# Fitting a minibinder to a Dinghuibacter collagen triple helix repeat protein

A surface that mixes greasy side chains with charged and polar groups poses a double problem: a binder must cover the former while replacing the hydrogen bonds that the latter make with water. Here that surface belonged to the collagen triple helix repeat protein from Dinghuibacter, and the binder was a helical protein of 93 residues.

Target sequence: MVLPACTKTGATGPKGATGNANIQYSAWDSTFSGTYATWSVPALTPGVLDSSIVLVFVRQNGYVYQLPYDNVNGSGFYINDLLNTGIITLSCNSGYNLNQFAFRYMIAPGNTVITGLPMDYQSLTSRFGIAP

Starting binder: SDDDAEEVIDILRDIYNAAIASGEPATDEQRRAAVRKVERAIRIIEDDDRYRDIVERLESLSQRLSRPPNQSPAIAQQHYRLTIEGIIIALQQ

All structures and binding outcomes below were computed, and none was measured. Each design was compared with the reference, meaning the best binder so far. The first reference was the starting binder, which could not be placed reliably on the target.

## 1. Asp53 to Phe

Binder Asp53, in helix 3 and without an assignable target partner, became Phe. The design came out behind in the prediction. Its placement stayed uncertain, so no contact explained the loss.

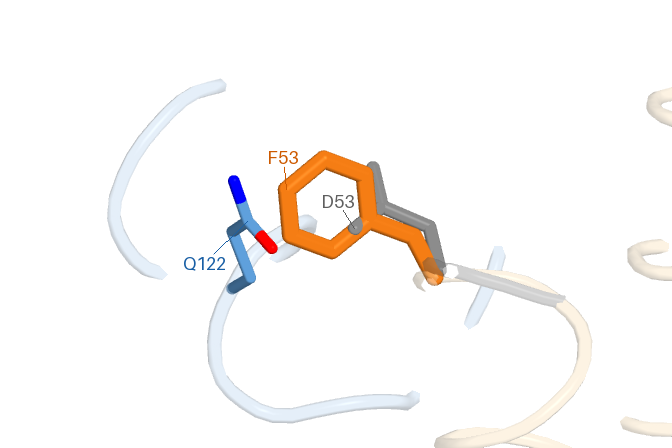
Asp53 to Phe near target Gln122, with the binders superposed, the old side chain gray, the new one orange and target residues blue. These views use one predicted model apiece and draw its polar contacts as dashes; the description keeps to bonds found in a majority of the models.

## 2. Arg81 to Ala and Leu82 to Phe

In binder helix 4, Arg81 became Ala and Leu82 became Phe; neither had defined contacts. The pair was predicted to be deleterious. Removing a charge and adding a ring left the docking unresolved.

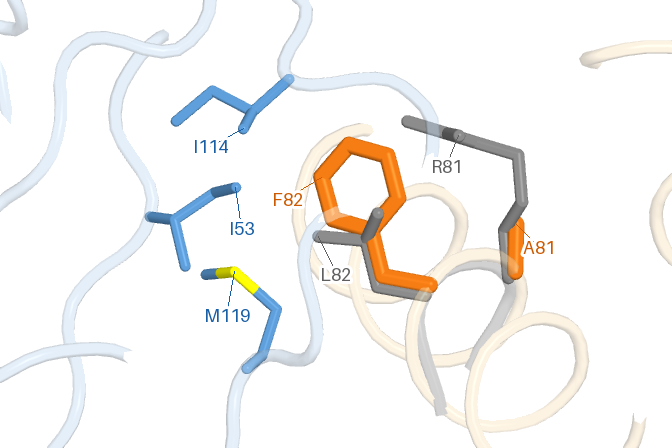
Arg81 to Ala and Leu82 to Phe in superposed binders, near target Ile53, Ile114 and Met119.

## 3. Arg67 to Asn and Leu82 to Gln

Binder loop residue Arg67 became Asn and Leu82 became Gln, again with no known partners to lose. This design fell behind the reference in the prediction, and no dependable interface emerged.

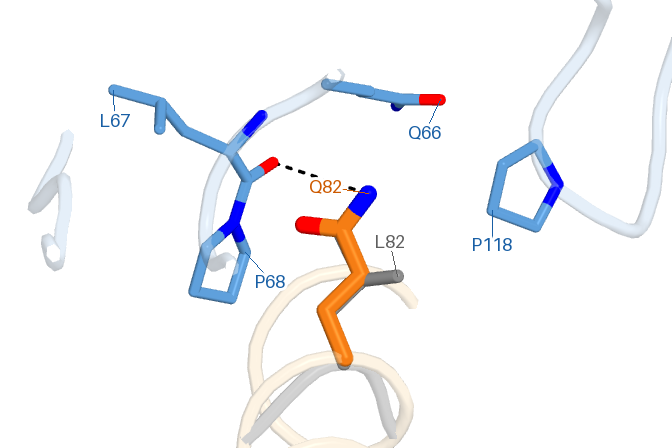
Leu82 to Gln in superposed binders, near target Gln66, Leu67 and Pro68.

## 4. Asn70 to Leu and Gly86 to Trp

Two binder positions without established contacts turned hydrophobic: Asn70 to Leu in the loop and Gly86 to Trp in helix 4. The predicted effect was deleterious, and the binder still lacked a clear site.

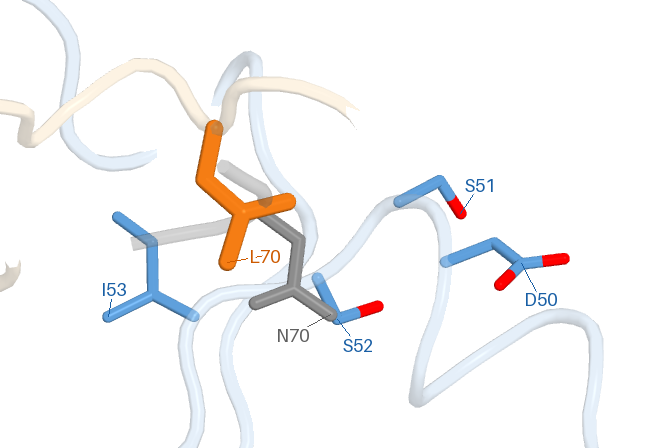
Asn70 to Leu in superposed binders, near target Asp50, Ser51, Ser52 and Ile53.

## 5. Ser60 to Gly and Glu85 to Tyr

Binder Ser60 in helix 3 became Gly and Glu85 in helix 4 became Tyr; their partners were unknown. The prediction put this design behind. Glycine may have weakened its helix, but there was no trustworthy complex to inspect.

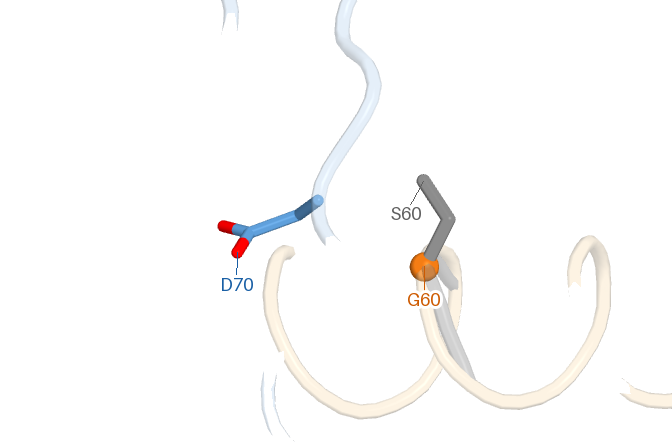
Ser60 to Gly in superposed binders, near target Asp70.

## 6. Gln63 to Ile and Asn70 to Leu

Two binder amides of undetermined role were replaced: Gln63 to Ile in helix 3 and Asn70 to Leu in the loop. Together they were predicted to be deleterious. With the orientation still unsettled, the cause was unclear.

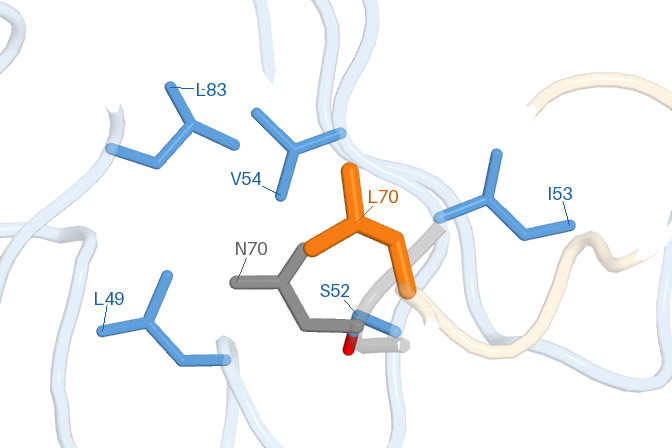
Asn70 to Leu in superposed binders, near target Leu49, Ser52, Val54 and Leu83.

## 7. Glu85 to Tyr

Binder Glu85, with no identified partner, became Tyr on its own. It too came out behind in the prediction. The change was thus unfavorable even without Gly60, though no reliable contacts showed why.

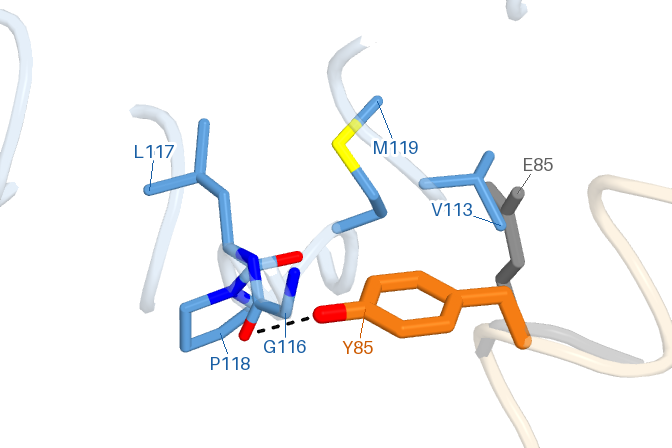
Glu85 to Tyr in superposed binders, near target Val113, Leu117, Pro118 and Met119.

## 8. Glu59 to Arg and Pro69 to Lys

Binder Glu59 in helix 3 became Arg and Pro69 in the loop became Lys; neither had defined contacts. The design came out far ahead in the prediction and became the reference, carrying both changes forward.

The binder now had a definite position, with Arg59 against target Leu82 and Lys69 grazing target Ile53 and Gly110. Neither formed a salt bridge. Removing proline might have let the loop adapt to the target, but the two contributions could not be separated.

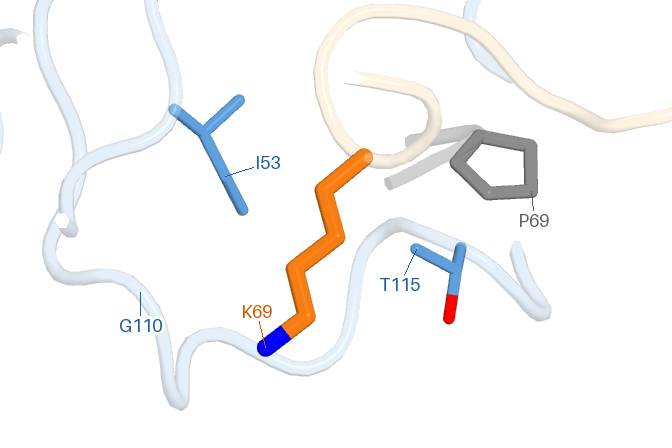
Pro69 to Lys, with target Ile53, Gly110 and Thr115.

## 9. Ala74 to Pro

Binder Ala74, in helix 4 and without a persistent target contact, became Pro. The change was predicted to be deleterious. Pro74 found no partner either, while binder Arg59 and Asn70 lost their packing against target Leu82 and Val54, respectively. Proline's constrained backbone may have shifted the binder.

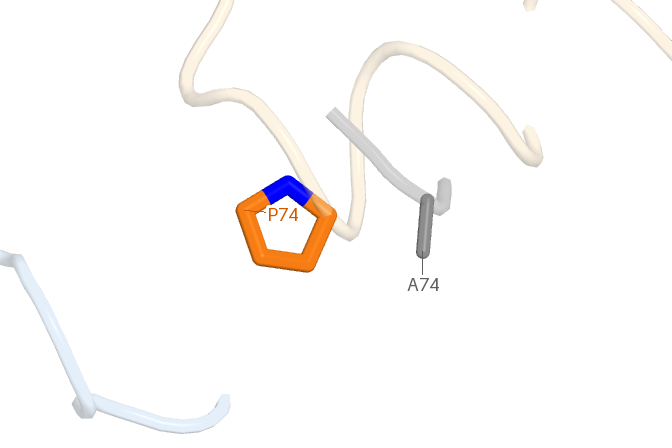
Ala74 to Pro, with no target residue close enough to draw.

## 10. Arg67 to Asn

Binder Arg67, which lay against target Leu49 and hydrogen-bonded to its backbone, became Asn. The prediction was essentially neutral, and the reference stayed. Asn67 only brushed that leucine, but binder Lys69 gained a hydrogen bond to the backbone of target Ser52, perhaps compensating.

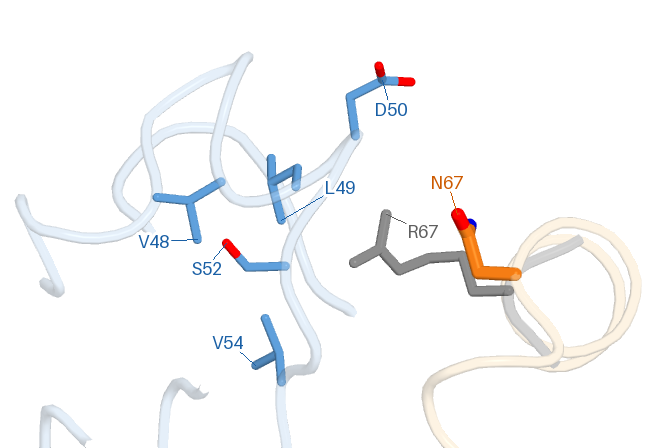
Arg67 to Asn, with target Val48, Leu49, Asp50 and Ser52.

## 11. Lys69 to Asp

Binder Lys69, in marginal contact with target Ile53 and Gly110, became Asp. The design came out about level in the prediction and was not kept.

Asp69 skimmed target Ile53. Binder Arg67 gained packing against target Val54 as binder Asn70 lost packing and a hydrogen bond there, and binder Arg59 left target Leu82. Positive charge at position 69 appeared dispensable.

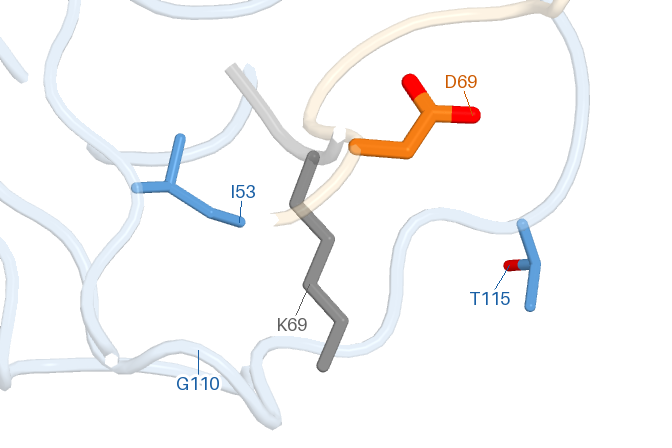
Lys69 to Asp, with target Ile53, Gly110 and Thr115.

## 12. Leu82 to Ile and Thr83 to Ser

In binder helix 4, Leu82 became Ile and Thr83 became Ser. The leucine had rested on target Val72, and the threonine had grazed target Pro68 and Asp70. The pair came out behind in the prediction.

Ile82 met target Asp70 instead of Val72, and Ser83 kept only a faint contact with target Pro68. Trading a nonpolar partner for a charged one may have hurt, although either change could have been responsible.

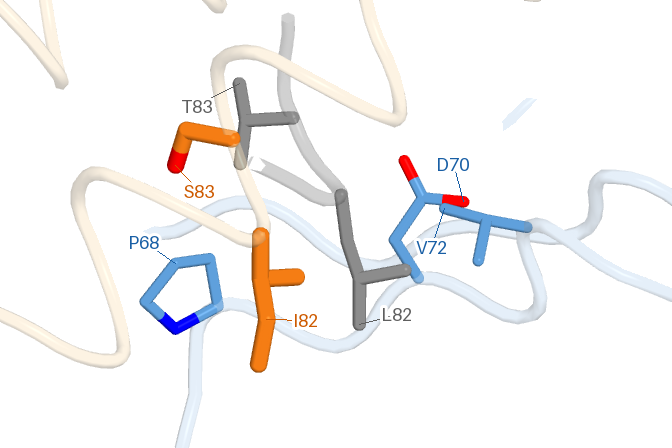
Leu82 to Ile and Thr83 to Ser, with target Pro68, Asp70 and Val72.

## 13. Arg57 to Trp and Lys69 to His

Binder Arg57 in helix 3 became Trp, and the lightly engaged Lys69 became His. The arginine had formed a salt bridge with target Asp70 and leaned on target Tyr78 and Asn80. The changes were predicted to be strongly deleterious.

The binder could no longer be placed reliably. Since position 69 had tolerated Asp, losing the salt bridge seemed the likelier cause, but Trp57 was not tested alone.

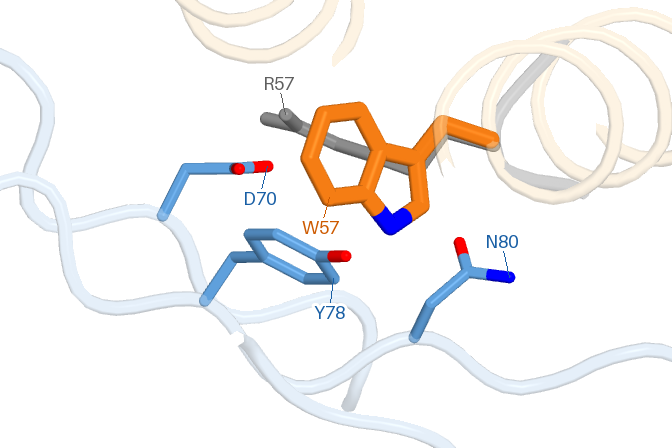
Arg57 to Trp, overlaid on the reference, with target Asp70, Tyr78 and Asn80.

## 14. Arg59 to Gln and Leu82 to Met

Binder Arg59, touching target Leu82, became Gln, while the binder's own Leu82, touching target Val72, became Met. The predicted effect was neutral, leaving the reference in place. Both contacts survived, and Met82 also reached target Asp70. These flexible side chains apparently supplied comparable packing.

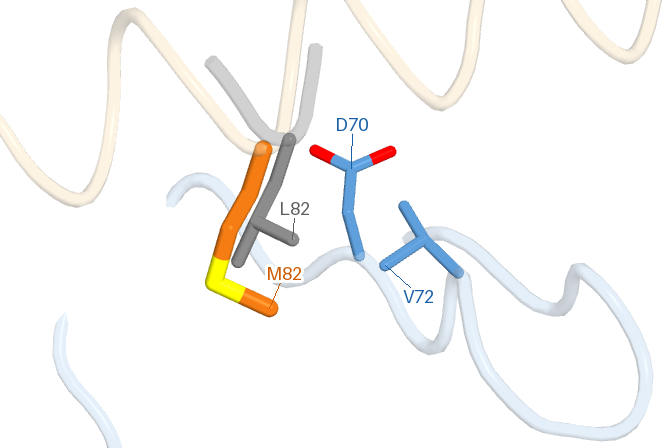
Leu82 to Met, with target Asp70 and Val72.

## 15. Glu56 to Phe

Binder Glu56 in helix 3, whose backbone hydrogen-bonded to target Asn80, became Phe. The change was predicted to be beneficial and entered the reference.

The ring settled against target Tyr36, Asn80, Leu82, Thr89 and Ser91, probably covering strand surface that glutamate had left unused. Contacts with target Asn80 also shifted: binder Ser60 exchanged its hydrogen bond for packing, and binder Arg57 no longer rested there.

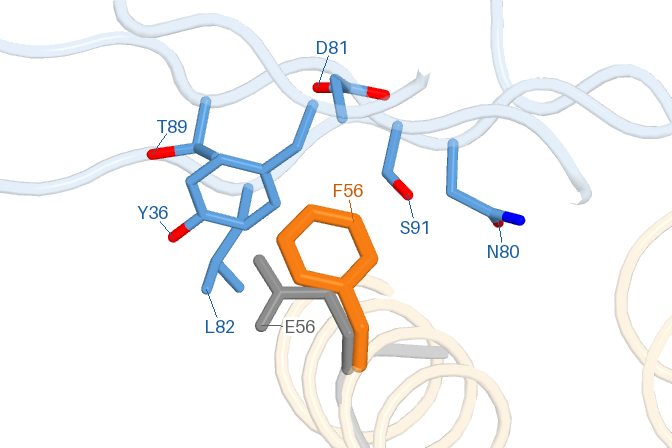
Glu56 to Phe, with target Tyr36, Asn80, Leu82, Thr89 and Ser91.

## 16. Asp53 to Phe

Binder Asp53, now just touching target Tyr78, was again changed to Phe. The design landed far behind in the prediction. Phe53 lay against target Thr35. A bulky ring may have suited this polar spot poorly, but that contact did not explain so large a loss.

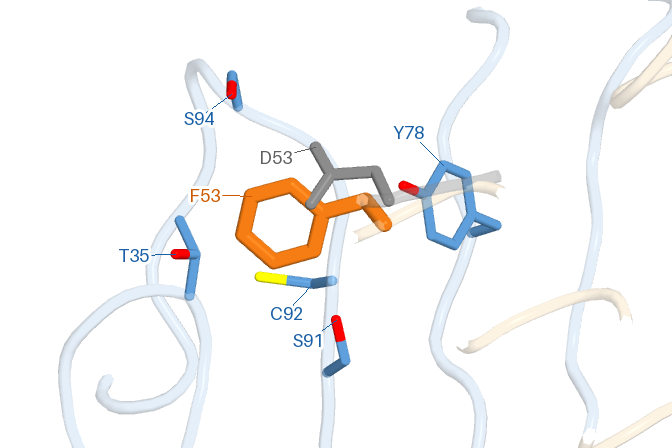
Asp53 to Phe, with target Thr35, Tyr78, Ser91 and Ser94.

## 17. Phe56 to Asp and Ser72 to Gly

Binder Phe56, seated on the target strands, became Asp, and loop residue Ser72, which grazed target Thr115, Leu117 and Met119, became Gly. The predicted result was severely deleterious.

Asp56 made only a backbone hydrogen bond to target Asn80, and Gly72 had no lasting contact. Binder Asn70 lost hydrogen bonds to target Val54 and Gln66, while binder Asp53 gained packing against target Tyr78 and hydrogen bonds to Ser94. Losing the ring plausibly mattered, though a looser loop could have contributed.

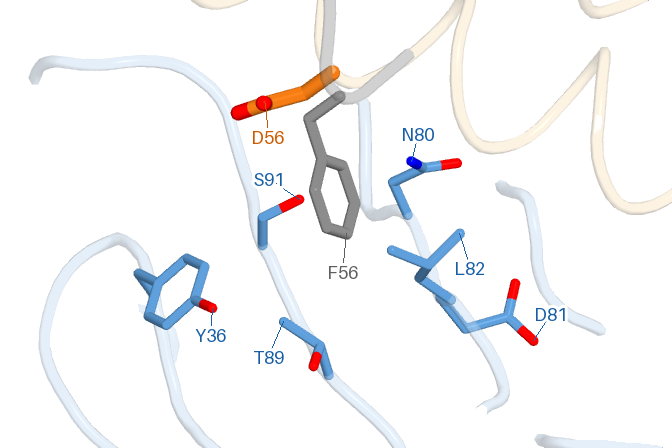
Phe56 to Asp, with target Tyr36, Asn80, Asp81 and Leu82.

## 18. Arg59 to Glu and Ile75 to Asn

Binder Arg59, against target Leu82, reverted to Glu, and Ile75 in helix 4, against target Met119, became Asn. The design came out ahead in the prediction, and both changes were kept.

Glu59 still met target Leu82, while Asn75 brushed target Gln66. Binder Asp53 gained hydrogen bonds to target Ser94, and binder Arg67 bonded to the backbone of target Leu83 while leaving Leu49. Binder Ser60 lost packing against target Asn80, and binder Asn70 lost a hydrogen bond to target Val54. The benefit may have come from this rearrangement, and neither change could be credited alone.

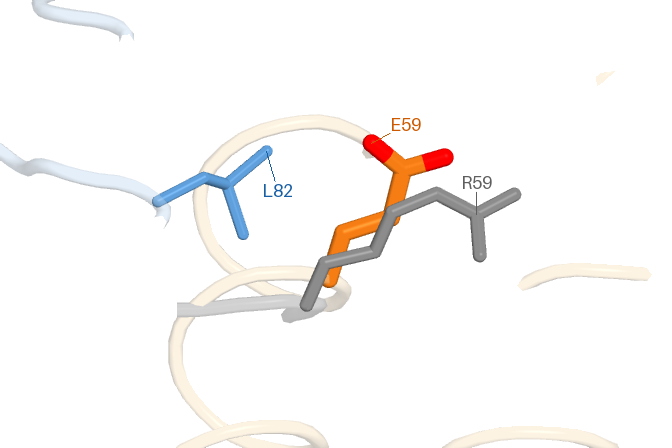
Arg59 to Glu, with target Leu82.

## What the predictions favored

Design 18 was the best overall, far ahead of the start in the prediction. Its net changes were Glu56 to Phe, Pro69 to Lys and Ile75 to Asn.

Final binder: SDDDAEEVIDILRDIYNAAIASGEPATDEQRRAAVRKVERAIRIIEDDDRYRDIVFRLESLSQRLSRPKNQSPANAQQHYRLTIEGIIIALQQ

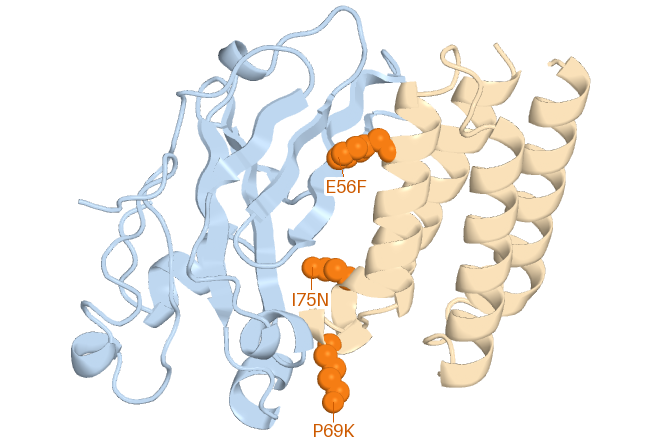
The final complex, with the target pale blue, the binder pale orange and side chains that differ from the start as orange spheres.

On binder helix 3, the predictions favored an aromatic ring at 56 over the target strands, an arginine at 57 paired with target Asp70, and a small polar aspartate at 53 bonded to target Ser94. Binder Ser60, Gln63 and Arg64 hydrogen-bonded to the target backbone, and Arg64 also paired with target Asp81, although none was tested alone. Position 59 accommodated Arg, Gln or Glu, suggesting that reach mattered more than charge.

In the binder loop, the favored design used polar Arg67 and Asn70 to engage the target backbone, while position 69 had accepted either charge. Helix 4 added packing, with binder His79 against target Gln66 and Pro68, and binder Ile89 against target Val72.

The predictions argued against Phe at binder position 53 and Pro at 74. Less directly, because other changes came alongside, they also argued against keeping Pro69 or giving up Phe56 or Arg57.